Fitting a nanobody to an anti-sigma factor antagonist

A largely helical protein surface that mixes oily side chains with polar and charged ones poses an awkward problem. A binder has to shield the oily parts from water without stranding a charge or leaving a buried polar group unpaired. Here that surface belongs to an anti-sigma factor antagonist from Mycobacteriaceae, possibly one domain of it, and the binder is a nanobody (VHH) of 112 residues. All structures and binding outcomes here come from computation, not measurement.

Target sequence: MDQRPPFPIVVGGRNNDCVISQEAIGRVVVVSVAGVLDMLTSPQLEAGIAEALQKGPSAVIIDLTDVNFLASAGMSALLAARDQVGPAIRFAVVADSPATSRPLTLVGLADVIGLHRTVSDARAAVEE

Starting nanobody: EVQLVESGGGLVQAGGSLRLSCVASGIDVSTHSLAWYRQPPGNERDWVATIVDDVISYADSVKGRFTVSRDNAKNTLYLQMNSLEPEDTATYYCWDFRSEIWGQGTLVTVSS

Predicted complex (target, then binder):
């Protein structure tokens, strides 16, 4: 019973290397993730989003620019983040690397999560 | 105890149509992010389509020919396949992103 994800997983990854930071830009909160987003580190993202939502934002942007490894569980975490933010608040994700945007695009999640190449593009989309 | 069961595969002539079903248990199709994949004989699994809420995305090779839908009352995901070509011959699987569970697959054979 091989329950592997539909795309290659990089084996031999790093232990719990995940840093979450936030910056409010007007009514938009940008939650930045650095390092690895997987099953072990995704709870940190969930907690960061909960903190961001306490600020009453009009939008939440998840910035994956400094993520160097995105596991299938990390993709599930992004979908859970979208649900956590809810329909009343705008949601977008920033990614532009072989480790992040490519796997997201290959499995058809780019449009669902509002994928943009830069924070500037994501902000323009959620502030319109 | 999440289970996905694909059915509806079979032999069909080129140009024909077929509807596949993925019946779920242990999850709610209406709230989960689901996808269809296919594995042609002797090849790796290829992405076909993804549905999250009301947003549906398709691989370029199937756009305009395949349609994804849900029946929440039956907890079932569908793949309507029209204008079938021999290149569509594959075992078709459904996938749930959150539970990371595959179904057992249903074989579609398109003859010329």
């Amino acid at each position: 019973m091989d329950q592997r994800p539909p795309f290659p997983i990089v084996v031999g990854g790093r232990n719990n290397d995940c840093v979450i930071s936030q910056e409010a830009i007007g009514r938009v909160v940008v939650v930045s993730v650095a390092g690895v987003l997987d099953m072990l580190t995704s709870p940190q993202l969930e907690a960061g989003i909960a903190e961001a939502l306490q600020k009453g934002p009009s939008a939440v942007i998840i910035d994956l620019t400094d993520v160097n490894f995105l596991a299938s569980a990390g993709m599930s975490a992004l979908l859970a983040a979208r649900d956590q933010v809810g329909p009343a608040i705008r949601f977008a994700v920033v990614a532009d690397s072989p480790a992040t945007s490519r796997p997201l695009t290959l499995v058809g999640l780019a449009d669902v999560i509002g994928l943009h190449r830069t924070v500037s593009d994501a902000r323009a989309a959620v502030e319109e | 105890e999440v289970q996905l069961v694909e059915s509806g595969g079979g032999l069909v002539q080129a140009g024909g149509s077929l509807r596949l079903s993925c019946v779920a248990s242990g999850i709610d199709v209406s709230t989960h992010s689901l996808a269809w994949y296919r594995q042609p004989p002797g090849n790796e699994r290829d992405w076909v389509a993804t549905i999250v809420d009301d947003v549906i995305s398709y691989a370029d090779s199937v756009k305009g020919r395949f349609t994804v839908s849900r029946d929440n009352a039956k907890n079932t995901l569908y793949l309507q396949m029209n204008s079938l070509e021999p290149e569509d011959t594959a075992t078709y699987y459904c996938w749930d992103f959150r539970s990371e569970i595959w179904g057992q697959g249903t074989l579609v054979t398109v003859s010329s």

Residues are numbered sequentially along each chain, not by an antibody scheme. Each trial makes one or more substitutions in the parent, the best design so far, and is compared with it. The first parent is the starting nanobody, which the model cannot place on the target with confidence.

1. Is E100K predicted to make the nanobody stick better to the target? No, it makes predicted binding worse. The substitution reverses a charge in CDR3, the third of the binder's recognition loops. Neither the glutamate nor the lysine version has a dependable placement, so there are no contacts to explain the decline. The parent stays.

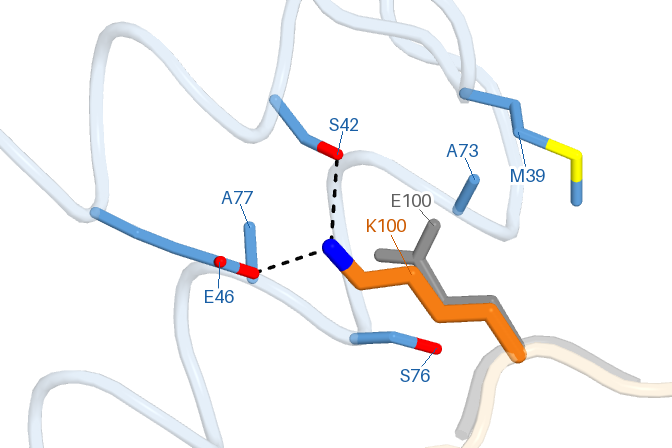
E100K near target Met39, Glu46, Ala73 and Ser76, with the old binder laid onto the new pose; in the close-ups the old side chain is gray, the new one orange and target residues blue. Only one of the repeated predictions is pictured each time, with dashes for its possible hydrogen bonds; only those that persist from model to model count as bonds in the text.

2. Does the D53R variant show enhanced predicted affinity over the parent? No, diminished. A short acid in the binder's CDR2 becomes a long, positively charged arginine. The docking is uncertain before and after, leaving the cause open, and Asp53 is kept.

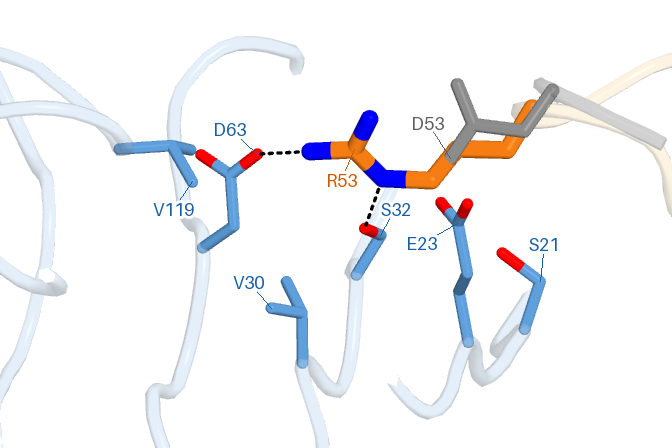
D53R near target Ser21, Glu23, Val30 and Asp63, with the old binder laid onto the new pose.

3. Does E100L+I101F make this a better binder in the model? No, it is about the same. These neighboring CDR3 substitutions replace a charge with a hydrocarbon and a branched side chain with an aromatic ring. The complex remains ill defined, and this trial alone cannot say whether both are neutral or one cancels the other. The parent is unchanged.

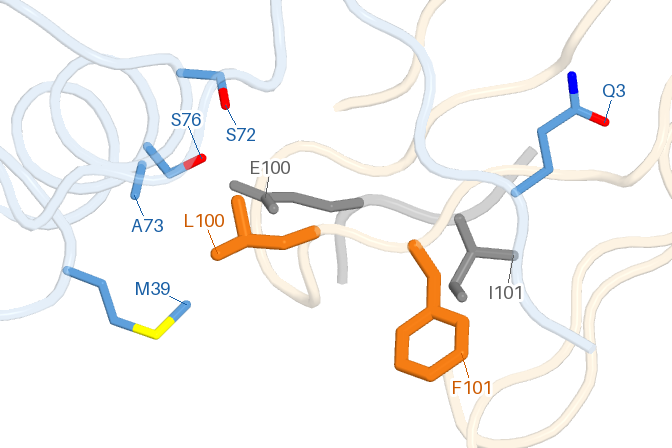
E100L+I101F with target Met39, Ser72, Ala73 and Ser76.

4. Is any binding penalty predicted from F97P+E100D? Yes, a penalty. Proline removes an aromatic ring and constrains the CDR3 backbone, while aspartate keeps the negative charge on a shorter arm. With no trustworthy geometry for either design, neither substitution can be singled out, and both are dropped.

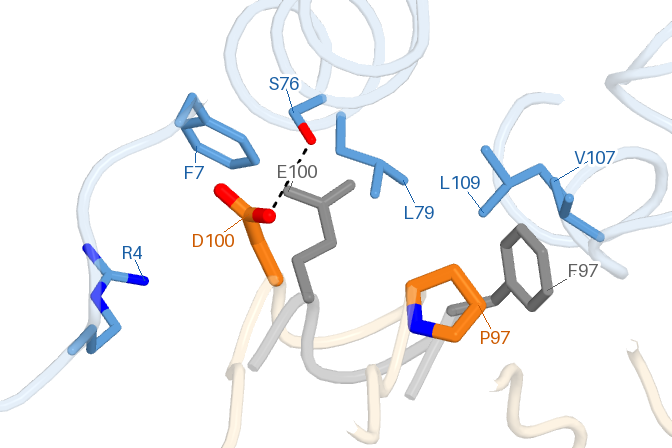
F97P+E100D near target Ser76, Leu79, Val107 and Leu109, with the old binder laid onto the new pose.

5. In the computational model, does T50L tighten or loosen the complex? It loosens it. Leucine is bulkier than the threonine it replaces in CDR2 and has no hydroxyl for hydrogen bonding. Either difference could matter, but neither design docks clearly enough to tell. Thr50 stays.

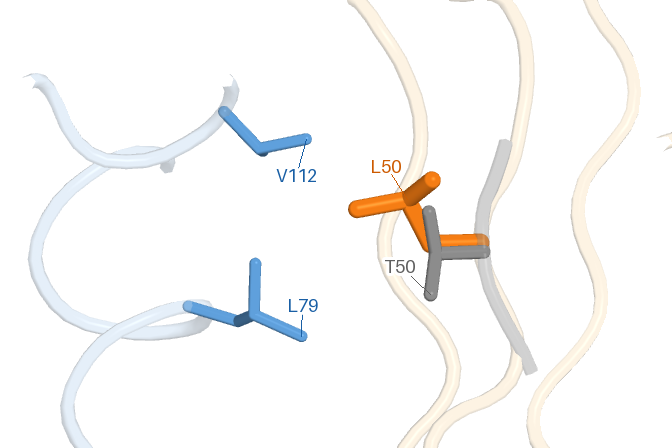
T50L near target Leu79 and Val112, with the old binder laid onto the new pose.

6. Would E100L on its own be expected to help the nanobody stick? Yes, it improves predicted binding. Where the glutamate version had no settled position, the binder's Leu100 now rests against target Ser72 and Ala73. These small helical residues offer no countercharge, so a leucine plausibly covers them more comfortably than glutamate or lysine, which are costly to pull out of water. The comparison with trial 3 also suggests that I101F offset this benefit. E100L is carried forward.

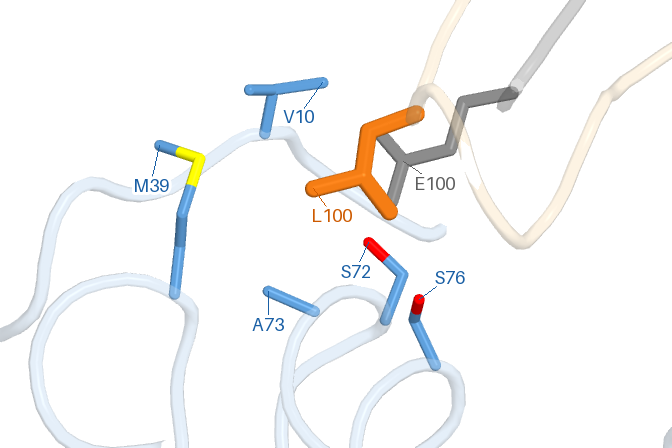
E100L with target Met39, Ser72, Ala73 and Ser76.

7. Is the computed affinity of the S57D variant enhanced over the parent's? No, it is greatly diminished. In the parent, Ser57 of CDR2 lies against target Gly108 and hydrogen-bonds to its backbone. With aspartate, the model loses its clear picture of the complex. A carboxylate cannot donate a hydrogen bond as a hydroxyl can, and it may also be repelled by the target's nearby Asp111. Serine is retained.

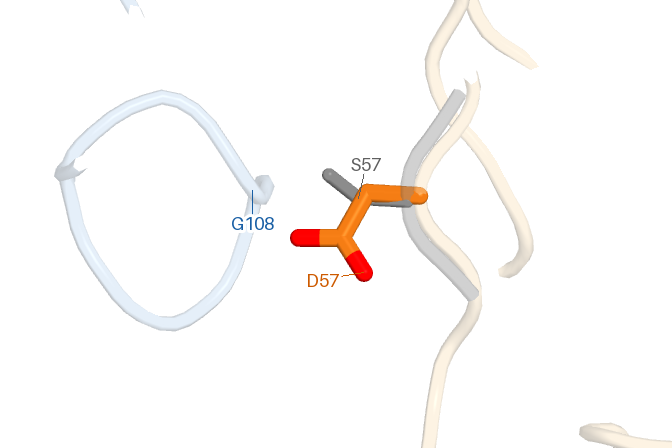
S57D with target Gly108.

8. Does D53S make for a better binder, as modelled? No, a far worse one. The parent's Asp53 forms a salt bridge with target Arg82, and the serine variant no longer docks convincingly. Serine is small and polar but uncharged, so the likely loss is the charge pairing. This also fits the poorer showing of arginine in trial 2. Asp53 remains.

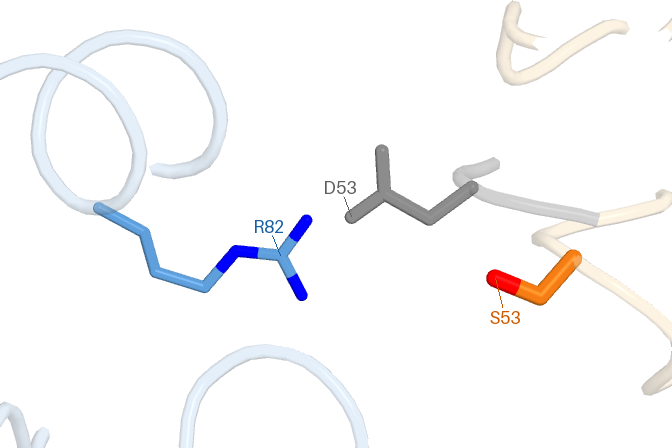
D53S with target Arg82.

9. Does S57N+W95F carry any predicted binding penalty? None; it brings a large bonus. The binder's Asn57 keeps serine's contact and backbone hydrogen bond with target Gly108 and adds a hydrogen bond to target Asp111, an acid that an amide can donate to. In CDR3, Trp95 lay against target Ser72, which the smaller Phe95 only grazes. Elsewhere, the binder's Arg98 gains a backbone hydrogen bond to target Ser76, and Leu100 extends its contact to target Met39 and Ser76. The new bond at position 57 and a better-seated CDR3 are both plausible causes, so the credit is not divided. The double variant becomes the parent.

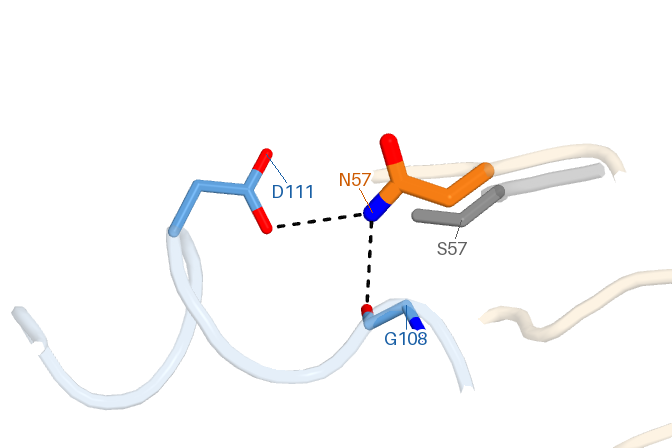
S57N with target Gly108 and Asp111.

10. Does V52Y tighten or loosen the modelled complex? It loosens it greatly. Val52 in the binder's CDR2 makes a hydrophobic contact with target Val112, whereas the tyrosine variant has no reliable fit. A large ring probably cannot be accommodated where a compact valine sits. The substitution is discarded.

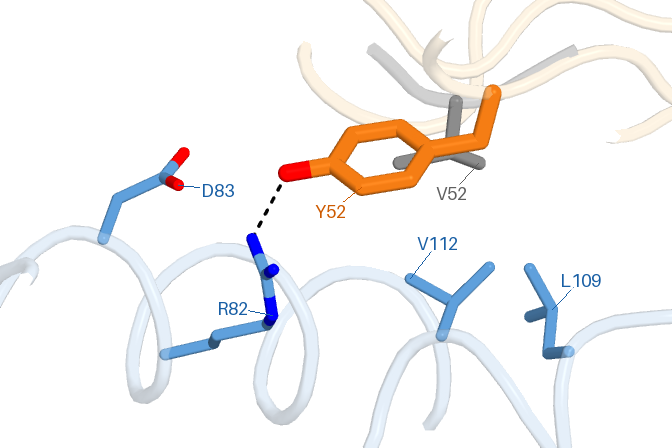
V52Y with target Arg82, Asp83, Leu109 and Val112.

11. Should we expect F97Q to make the binder hold on better? No, predicted binding is much worse. The parent's Phe97, in CDR3, nestles against target Leu79, Val107 and Leu109 and makes a backbone hydrogen bond to target Ser76. With glutamine, the docking becomes uncertain. The backbone could in principle still bond, which points to the side chain: a polar amide is a poor cover for such an oily patch. Phe97 is kept.

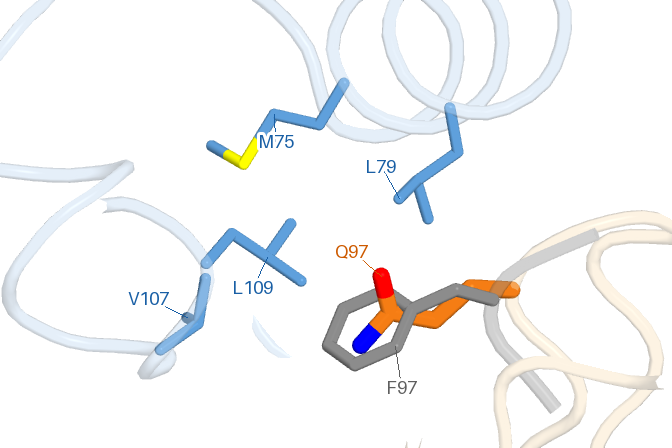
F97Q with target Met75, Leu79, Val107 and Leu109.

12. Does the N57G variant surpass the parent in predicted affinity? No, it falls far short. The binder's Asn57 hydrogen-bonds to target Asp111 and the Gly108 backbone, while glycine keeps no lasting contact with the target. Removing the side chain takes away those links and may also make CDR2 more flexible. Asparagine evidently matters here, although this does not measure its share of the gain over serine in trial 9. It stays.

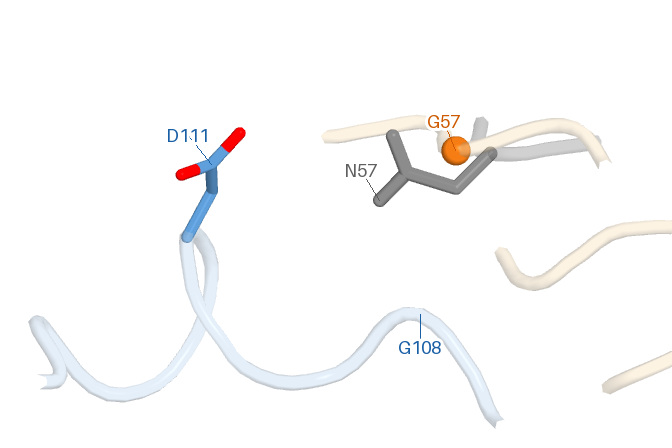
N57G with target Gly108 and Asp111.

13. Does V55H make the nanobody a better binder by prediction? Yes, it does. Val55 in CDR2 touched target Val112. Histidine preserves that contact, leans against target Asp111 as well, and hydrogen-bonds to it. Its ring offers both a flat face and a polar nitrogen, which seems well suited to a spot where a hydrophobic residue adjoins an acid. V55H joins the parent.

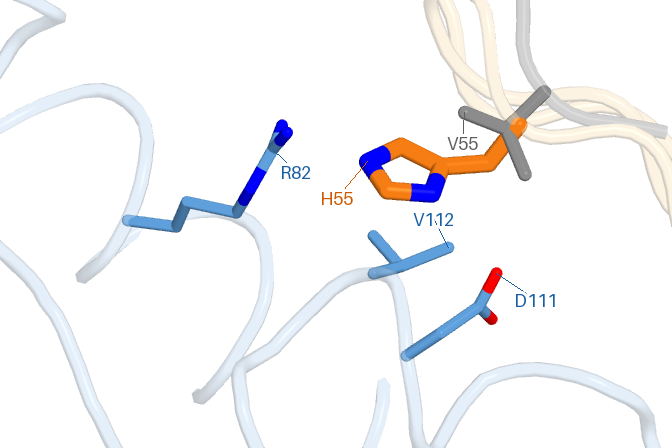
V55H with target Arg82, Asp111 and Val112.

14. Is there a computed binding penalty from F97W? None, and no bonus either. The binder's Trp97 keeps phenylalanine's contacts with target Leu79, Val107 and Leu109 and the backbone hydrogen bond to Ser76, and it also reaches target Ser72 and Met75. The patch appears to accept either aromatic side chain, but touching more residues does not automatically improve a design. The parent keeps Phe97.

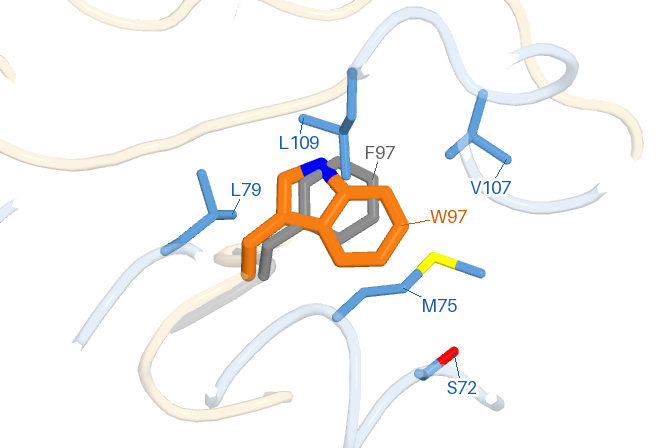
F97W with target Ser72, Met75, Leu79, Val107 and Leu109.

15. In the model, is the complex tighter or looser with S33Y+N57L? It is much looser. Ser33 in CDR1 only brushed target Leu79, while Tyr33 lies against Leu79 and Asp83 and hydrogen-bonds to the latter. Leu57 still touches target Gly108 but cannot make asparagine's hydrogen bonds. The binder's His55 also loses its hold on target Asp111, and its Arg98 loses the backbone bond to target Ser76. The broken polar links may outweigh the new tyrosine contacts, though either substitution could be disturbing the fit. Neither is adopted.

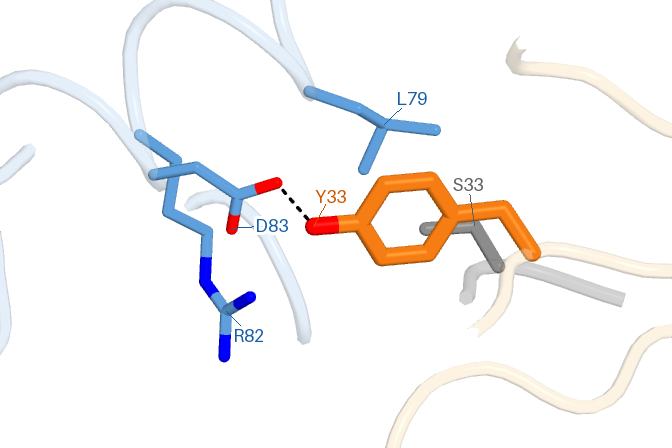
S33Y with target Leu79, Arg82 and Asp83.

16. Is N57Y likely to improve the binder's grip in the model? No, it makes predicted binding much worse. The parent's Asn57 links target Gly108 and Asp111, but the tyrosine variant cannot be placed with assurance. Tyrosine can donate a hydrogen bond, yet its hydroxyl sits at the far end of a rigid ring. Together with the serine, aspartate and glycine results, this suggests a need for a short, neutral donor. Asn57 is retained.

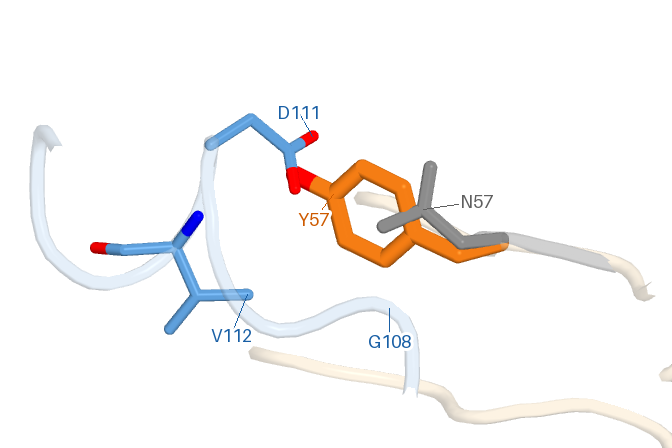
N57Y with target Gly108, Asp111 and Val112, the variant laid onto the earlier design's pose.

17. Does S33T enhance modelled affinity relative to the parent? No, it diminishes it sharply. With an extra methyl group, the binder's residue 33 goes from skimming target Leu79 to resting against it, and its Phe97 gains contact with target Met75. Meanwhile, the binder's His55 parts from target Val112 and its Arg98 from target Ala80. The branched side chain may nudge the nanobody out of position, but these modest changes do not fully explain so large a drop. Ser33 stays.

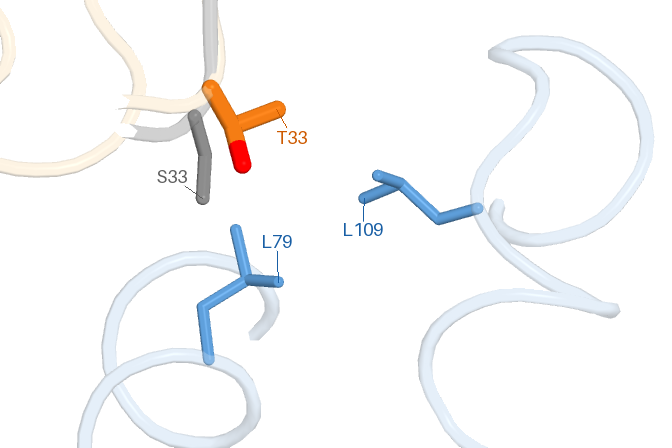
S33T with target Leu79 and Leu109.

18. Does L100Y yield a better binder in the calculation? No, a much worse one. The parent's Leu100 covers target Met39, Ser72, Ala73 and Ser76, and with tyrosine the binding geometry is no longer well defined. Avoiding charge is apparently not enough at this position, as the ring may be too long, rigid or polar for the space leucine fills. Leucine is kept.

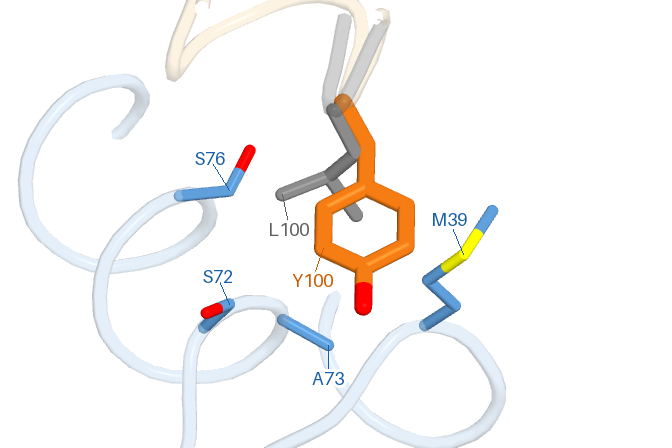
L100Y with target Met39, Ser72, Ala73 and Ser76, the variant laid onto the earlier design's pose.

19. Is any binding penalty expected from H55W+L100G? Yes, a heavy one. In the parent, His55 engages target Asp111 and Val112, and Leu100 covers the patch around target Ala73. The variant has no dependable docking. Tryptophan may crowd the first spot and glycine leaves no side chain to fill the second, but their effects cannot be separated. The parent stands.

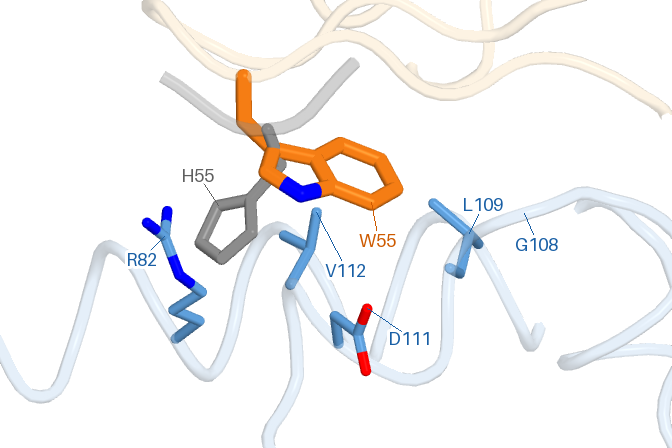
H55W with target Arg82, Gly108, Leu109, Asp111 and Val112.

The best design overall is the one made in trial 13, carrying V55H+S57N+W95F+E100L. Its predicted binding is far better than that of the starting nanobody, and the model places it on the target with confidence.

Final nanobody: EVQLVESGGGLVQAGGSLRLSCVASGIDVSTHSLAWYRQPPGNERDWVATIVDDHINYADSVKGRFTVSRDNAKNTLYLQMNSLEPEDTATYYCFDFRSLIWGQGTLVTVSS

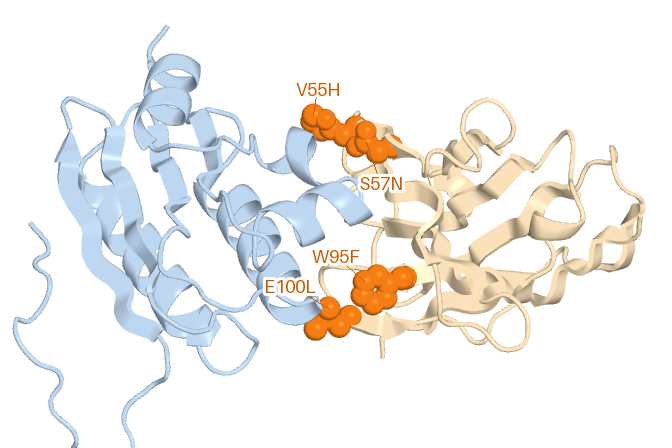
The whole final complex, with the target pale blue, the binder pale orange and the side chains that differ from the start as orange spheres.

What does this target want from a binder? The predictions favor hydrophobic side chains of the right size in CDR3. An aromatic residue at binder position 97, phenylalanine or tryptophan, covers target Leu79, Val107 and Leu109, while leucine at 100 covers target Met39, Ser72, Ala73 and Ser76. Between them, the binder's Arg98 lies against target Leu79 and Ala80 and forms a salt bridge with Asp83, and both 97 and 98 make backbone hydrogen bonds to target Ser76. Phe95 is favored only as part of a pair with Asn57.

In CDR2, the predictions favor closely matched, mostly polar partners: Asp53 for target Arg82, His55 for target Asp111 and Val112, and Asn57 for target Asp111 and the Gly108 backbone, with compact Val52 against target Val112. The binder's Thr50 and framework Trp47 hydrogen-bond to the backbone of target Val107, and Trp47 also lies across target Leu106, Val107 and Gly108. Neither Trp47 nor Arg98 is varied, so their importance rests on the modelled contacts alone.

The predictions disfavor a charge at binder position 100, glutamine at 97, loss of the acid at 53, and an acid or a missing side chain at 57. They also caution against added bulk, whether tyrosine at 52, 57 or 100, leucine at 50, or even threonine in place of Ser33.